Target, a bacterial HEPN domain-containing protein: MNKTELEQLAEIRLKEAEILLKANCHHGAYYLAGYALEFTLKACIAKQIKAFDFPDKKLANDSYTHDLTKLFITAGLKQELTEHEKQNEDFKLNWAVASKWSEESRYENSIGEQEANNLYNAITDNSSGILPWLKKYL

Starting design, an 85-residue minibinder: GSGGSSMSEEELKEELEDIFGDRAERYFDIIKVLAERFEDDEELEEFLKELRGLKEPDEVFGVIKEYKEKILARLKAKKAAEAAQ

Folding the sequences together gives this model.
Amino acid sequence: MNKTELEQLAEIRLKEAEILLKANCHHGAYYLAGYALEFTLKACIAKQIKAFDFPDKKLANDSYTHDLTKLFITAGLKQELTEHEKQNEDFKLNWAVASKWSEESRYENSIGEQEANNLYNAITDNSSGILPWLKKYL
Amino acid sequence: GSGGSSMSEEELKEELEDIFGDRAERYFDIIKVLAERFEDDEELEEFLKELRGLKEPDEVFGVIKEYKEKILARLKAKKAAEAAQ
Repeated sequence: MNKTELEQLAEIRLKEAEILLKANCHHGAYYLAGYALEFTLKACIAKQIKAFDFPDKKLANDSYTHDLTKLFITAGLKQELTEHEKQNEDFKLNWAVASKWSEESRYENSIGEQEANNLYNAITDNSSGILPWLKKYL
Repeated sequence: GSGGSSMSEEELKEELEDIFGDRAERYFDIIKVLAERFEDDEELEEFLKELRGLKEPDEVFGVIKEYKEKILARLKAKKAAEAAQ
């Protein structure tokens, strides 16, 4: 799957999460919102593979994860993430929220309104959200 | 952030484990970041007291949101006061 396809999937997941949130389908909203961020990180990784024009088996293998922190490291953005956390207190709190997301949330049945909104807002906030900031690196 | 509580990270983890048991992991990372921005030990103690007896994760995230908003409002007020001097 290429960079453009991953960006499109991220946008689809985010729109679906918003709709589910408005419909009080909090578990689904939480689950899909995390995938929007995962797919955007994978798009950043796909950009690196294309830019270097040779296979890196370690890079390809390290992209097979749902762990957002590992994906930031694999994308080569860990330093940028750490630096932005120093500059924006709200962003730091938002990353603490977003970094706990896992695809394992499909087995969690106690995700309610506050937790789902907390994640969605941490990802999407215009001034301090993870996703608007991350898109600068696409 | 040079304010804050005197509680170590290990002590905070033990407090949250006492309150939530094995579910403490769910909240620890965000509460740790939050606690670094509390004014003093009294604010941290009040926060932990509000968490005691909460059974549902959504109640916990509600309290987290409340204190995040208090912290951000305080930071904005401090910046405004400094700019006026």

The site comprised a target helix running from E89 to K100, a loop from E108 to G112, and the start of the following helix. The binder met it with helices 2 and 4, placing I30, V33 and L34 against a hydrophobic patch formed by the target's L93, A96 and V97, with mostly polar contacts around it. All structures and binding outcomes here were computed, and none was measured in an experiment. Each design was made from the best one so far, called the parent.

## Design 1: V33W+D58T

The affinity of V33W+D58T was estimated to be lower than the parent's. Binder V33 had rested against the target's K92, L93 and A96, while D58 hydrogen-bonded to the target backbone at E113, Q114 and E115. Tryptophan may have been too bulky, or threonine a poor substitute for the carboxylate. The variant could not be placed reliably, and it was dropped.

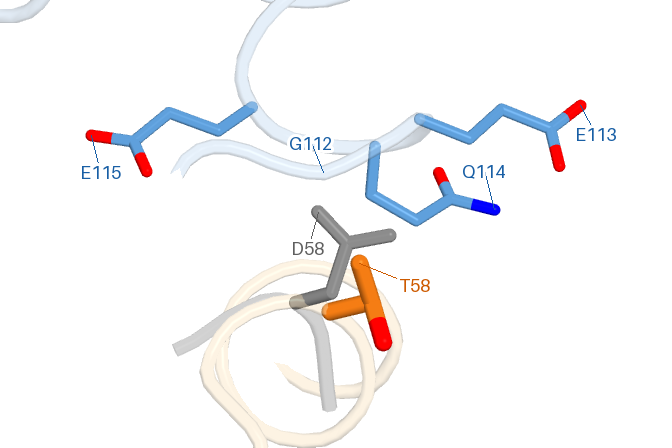
D58T overlaid on the parent's pose near target G112, E113, Q114 and E115, with the old side chain gray, the new one orange and target residues blue. Throughout, dashed lines are the polar contacts of just the one model drawn; a bond that most other predictions lack is treated as absent in the text.

## Design 2: K68Y

The K68Y change seemed to hurt predicted binding. On binder helix 4, K68 had formed a salt bridge with target D90, lain against L93 and hydrogen-bonded to N94. Tyrosine lacks the charge and flexibility for that combination, which may explain why no dependable complex emerged.

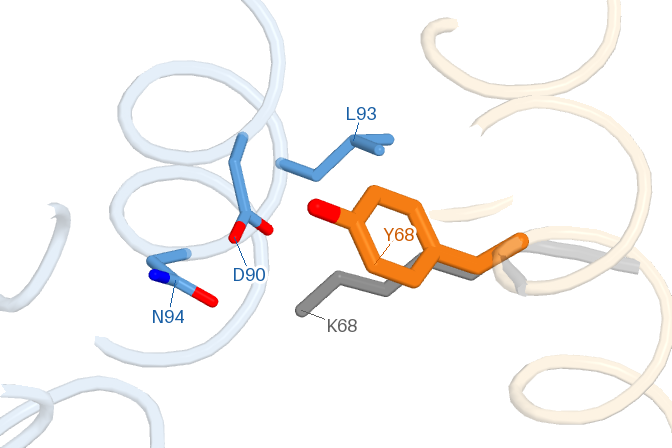
K68Y overlaid on the parent's pose beside target D90, L93 and N94.

## Design 3: L34I+D58N

The modelled complex with L34I+D58N was likely looser than the parent's, and its geometry was uncertain. Binder L34 had touched target L93, and isoleucine branches closer to the backbone. Asparagine kept the shape of D58 but lost the negative charge that suits the first turn of a helix. Either mutation could have been responsible.

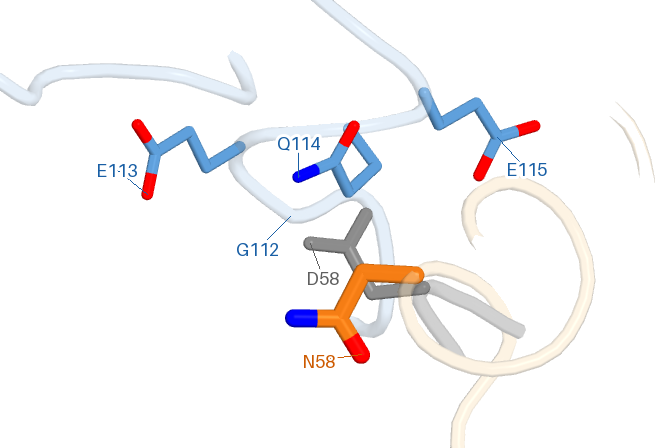
D58N overlaid on the parent's pose at target G112 through E115.

## Design 4: D29G+L34N

With D29G+L34N, predicted binding got worse. Glycine removed the binder's salt bridge from D29 to target K100 and may have loosened helix 2, while asparagine put a polar group where leucine had met target L93. Both were plausible costs, and no trustworthy pose was found.

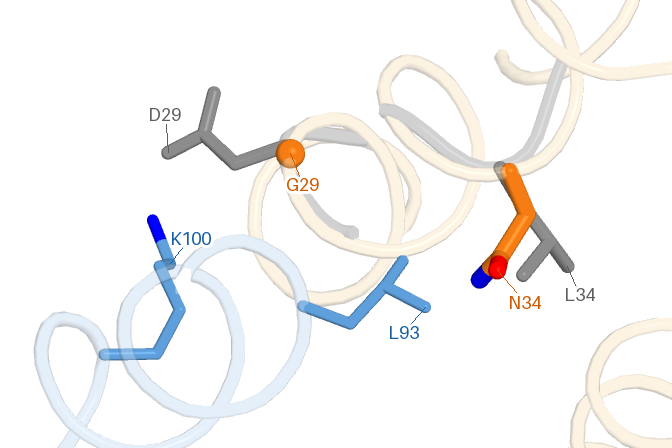
D29G and L34N overlaid on the parent's pose with target L93 and K100.

## Design 5: R23H

R23H was predicted to be roughly equivalent to the parent. Neither residue made a lasting target contact from this helix 2 position. The salt bridge between binder K68 and target D90 disappeared without evident cost, and the parent was retained.

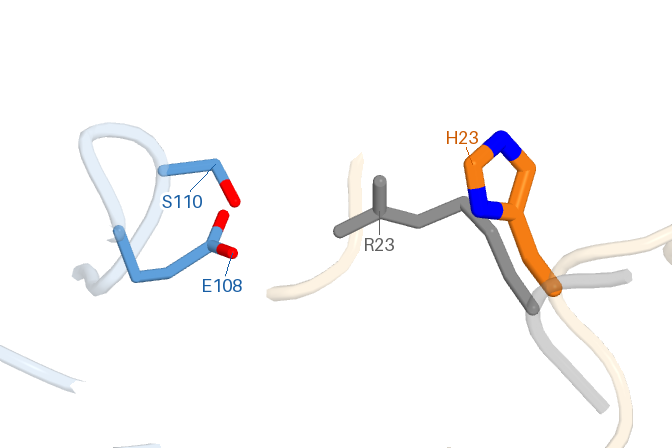
R23H near target E108 and S110.

## Design 6: S5T

The S5T variant's affinity was estimated to be close to the parent's. This residue lay in the binder's N-terminal loop, where neither serine nor threonine engaged the target.

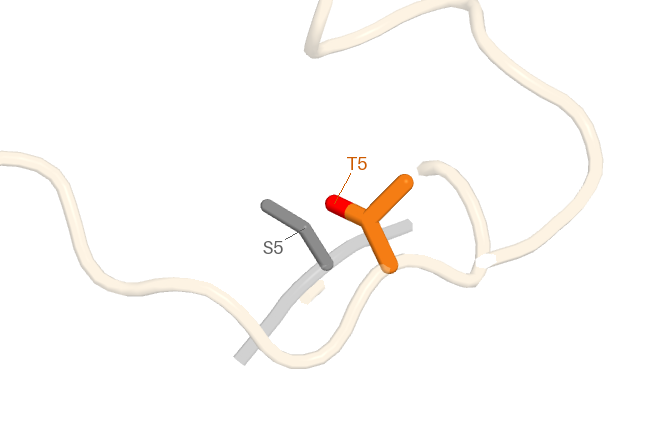
S5T, with no target residue near enough to be drawn.

## Design 7: E25K

E25K seemed to do nothing to predicted binding. Binder E25, on helix 2, had only grazed target K100, and lysine made no persistent contact. There was apparently little attraction to lose by reversing the charge.

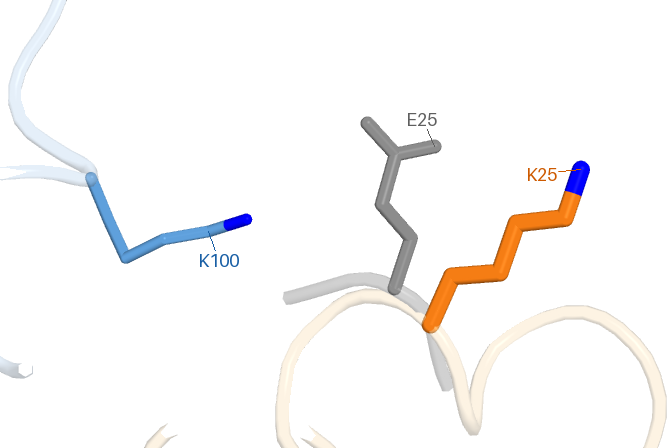
E25K beside target K100.

## Design 8: E25R

The modelled E25R complex was likely no tighter or looser than the parent's. Like lysine, arginine gave up the marginal contact with target K100 and found no replacement. The starting design remained the parent.

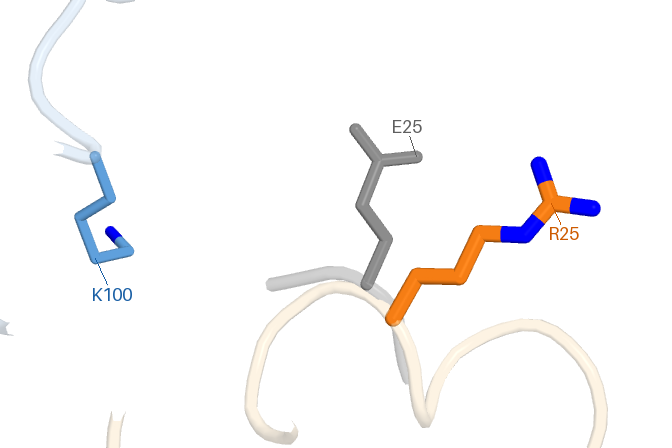
E25R beside target K100.

## Design 9: R23K+R26A+E36K+K68Q

For R23K+R26A+E36K+K68Q, computed binding got worse. R23 had no regular partner, but the other mutations removed the binder's salt bridges from R26 to target E108 and E115, from E36 to K92, and from K68 to D90. Alanine also gave up R26's hydrogen bond to S110. The pose became unreliable, and no single mutation could be blamed.

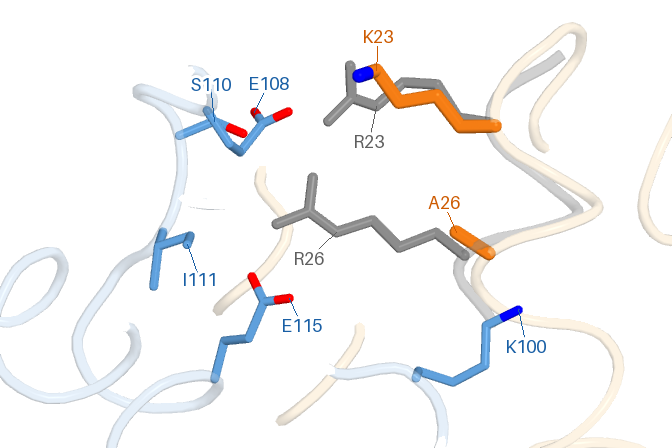
R26A and R23K overlaid on the parent's pose with target K100, E108, S110, I111 and E115.

## Design 10: E36K

E36K alone was predicted to be weaker than the parent. The binder's glutamate had paired with target K92, so lysine probably turned attraction into repulsion, and no convincing complex formed. Unlike the reversal at position 25, this one broke an established salt bridge.

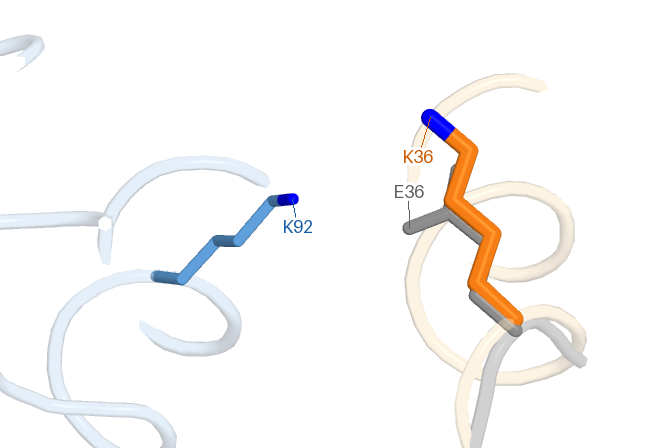
E36K overlaid on the parent's pose next to target K92.

## Design 11: E25D+K68R

The affinity of E25D+K68R was estimated to be far higher than the parent's. Binder R68 preserved lysine's contacts with target D90, L93 and N94 and added a hydrogen bond to the backbone of D90, as its broad guanidinium group can serve several acceptors at once. D25 gained a backbone hydrogen bond with target K100. Either or both could have supplied the gain, and the pair became the new parent.

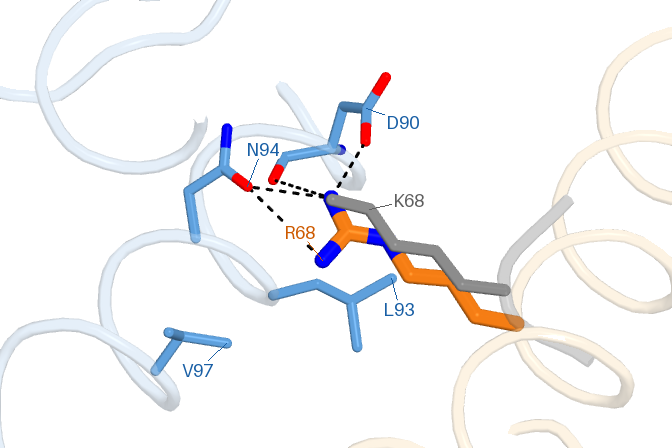
K68R among target D90, L93, N94 and V97.

## Design 12: R68I

R68I seemed to hurt predicted binding severely, leaving no credible pose. Isoleucine could offer target L93 a hydrophobic surface, but had nothing for D90 or N94. Together with K68Y, this suggested that the position needed a long, positively charged hydrogen-bond donor.

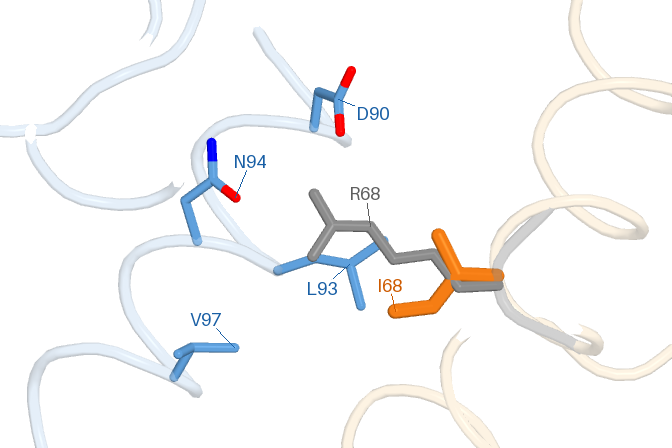
R68I overlaid on the parent's pose among target D90, L93, N94 and V97.

## Design 13: K65N

The modelled complex with K65N was likely tighter than the parent's. On binder helix 4, lysine had only brushed target Q114, whereas asparagine hydrogen-bonded to Q114 and N118. A short amide, able to both donate and accept, apparently suited these neutral polar partners. K65N was carried forward.

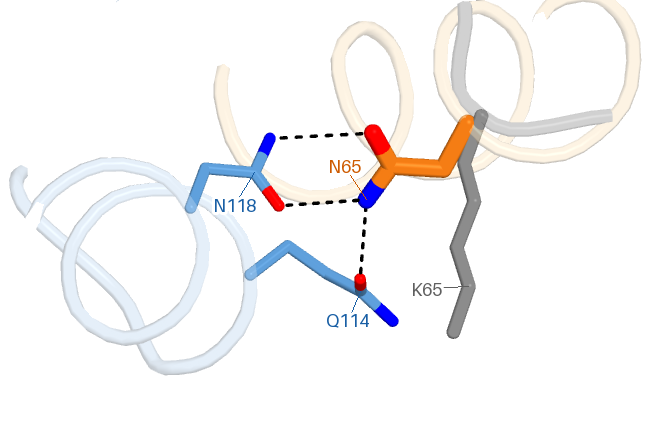
K65N facing target Q114 and N118.

## Design 14: D58L+F61Y

With D58L+F61Y, predicted binding got much worse. Leucine could not reproduce binder D58's hydrogen bonds to the target backbone, and tyrosine added a hydroxyl to a ring that had rested on target E115. The lost bonds were the more obvious suspect, but the mutations were not separated and the pose was uncertain.

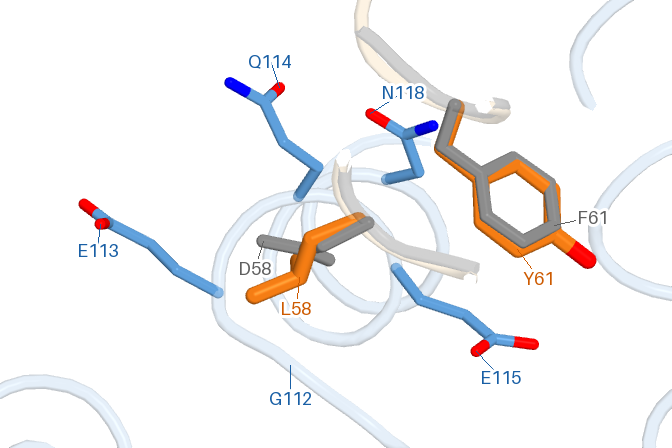
D58L and F61Y overlaid on the parent's pose with target G112 through E115 and N118.

## Design 15: R37N

R37N was predicted to be stronger than the parent. Binder R37 had formed a salt bridge with target E89 but also sat near the positive K92. Asparagine lay against E89 and hydrogen-bonded to it, probably relieving that repulsion. The design became the parent, even though binder E36 now approached the like-charged E89.

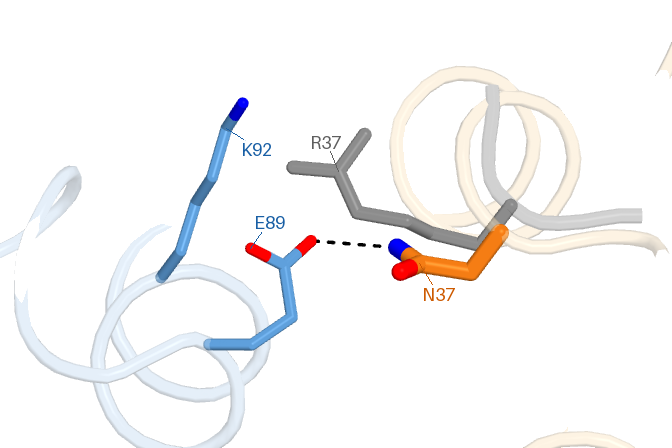
R37N beside target E89 and K92.

## Design 16: R26D+V33L

The affinity of R26D+V33L was estimated to be far below the parent's. Aspartate put a negative charge where binder R26 had bridged target E108 and E115, and leucine may have crowded target K92 and L93. Repulsion seemed the likelier cause, though there was no reliable structure to inspect.

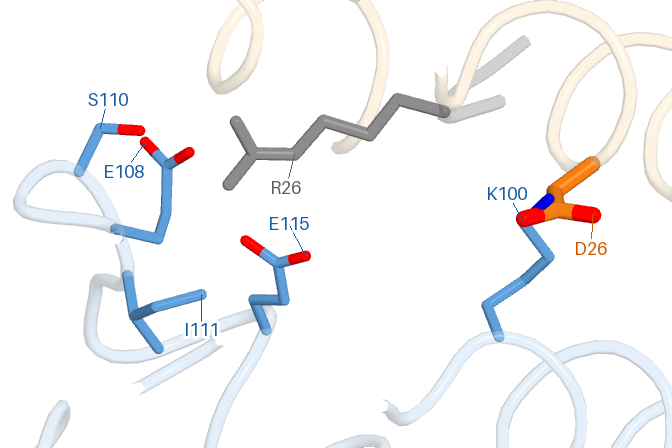
R26D overlaid on the parent's pose with target K100, E108, S110, I111 and E115.

## Design 17: V33I+D58L+R68Q+L72F

V33I+D58L+R68Q+L72F seemed to do great harm to predicted binding. The binder lost both D58's hydrogen-bonding group and R68's charge, while larger side chains replaced V33 and L72, which had both touched target L93. The variant found no well-defined pose, and the individual costs remained unknown.

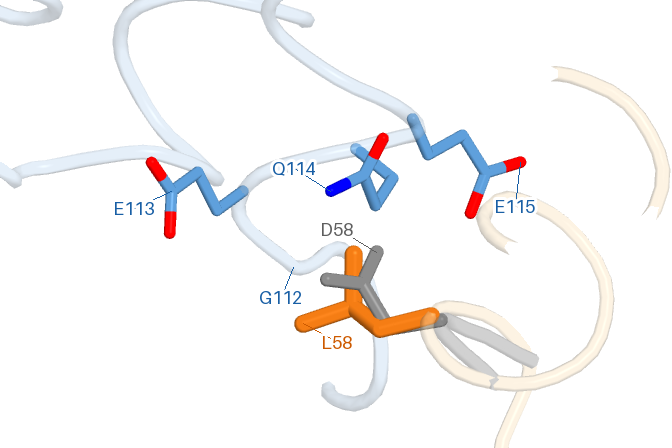
D58L overlaid on the parent's pose at target G112 through E115.

## Design 18: G62A

The modelled G62A complex was likely about as tight as the parent's. Alanine on binder helix 4 settled against target Q114, which glycine had scarcely reached. The added contact was apparently too small to matter, and the parent stood.

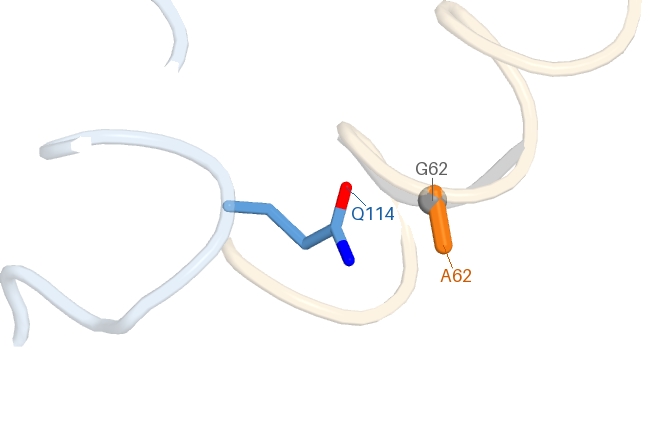
G62A next to target Q114.

## Design 19: A35V+G62A+I64L+E69K

With A35V+G62A+I64L+E69K, predicted binding got better. Binder A62 again met target Q114, while positions 35, 64 and 69 had no consistent target contact before or after. Since G62A alone had been neutral, at least one of the others was presumably needed, perhaps through helix packing or overall charge. The contacts did not explain the gain. All four mutations were kept.

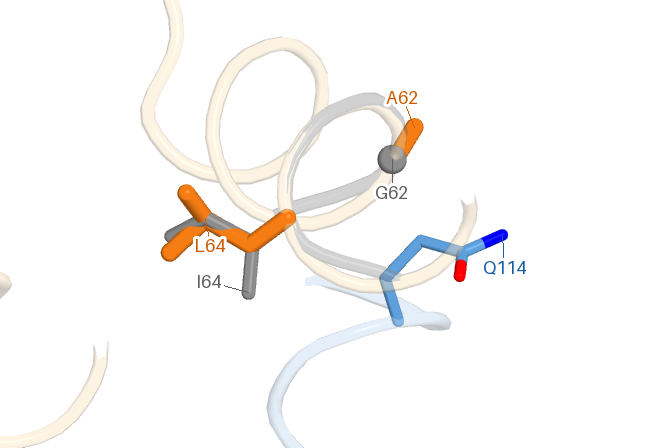
G62A and I64L near target Q114.

## The best design and what the target favored

Design 19 was the best overall, with a confidently modelled interface and predicted binding far better than the start's. It carried E25D+A35V+R37N+G62A+I64L+K65N+K68R+E69K.

Final sequence: GSGGSSMSEEELKEELEDIFGDRADRYFDIIKVLVENFEDDEELEEFLKELRGLKEPDEVFAVLNEYRKKILARLKAKKAAEAAQ

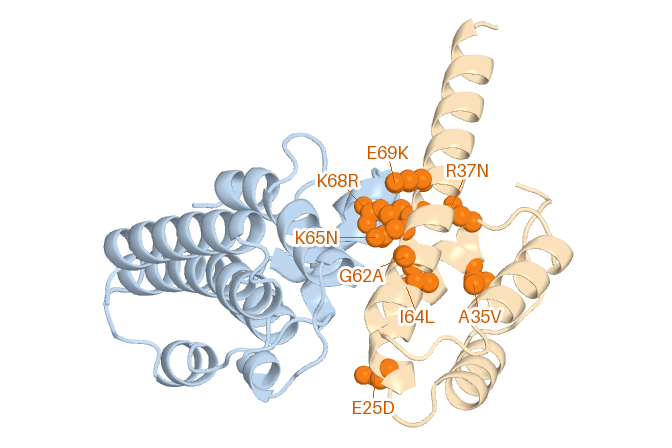
The final complex, with the target pale blue, the binder pale orange and side chains that differ from the start as orange spheres.

The predictions favored a compact hydrophobic center, with binder I30, V33, L34 and L72 covering target L93, A96 and V97. Around it they favored matched charges: binder R68 at target D90, E36 at K92, R26 between E108 and E115, and D29 at K100. In the final model, binder D25 also paired with K100, and R23 with E108, although positions 23 and 25 had tolerated substitution earlier.

Short polar side chains suited the remaining sites: binder N65 at target Q114 and N118, N37 at E89 where arginine had sat near K92, and D58 against the backbone of E113 to E115.

The clearest things to avoid, each predicted to weaken binding on its own, were tyrosine or isoleucine at binder position 68 and lysine at 36. Every design that replaced R26, D29, V33, L34 or D58 also fared worse, but always with other mutations present, so the predictions favored keeping those residues without showing how much each contributed.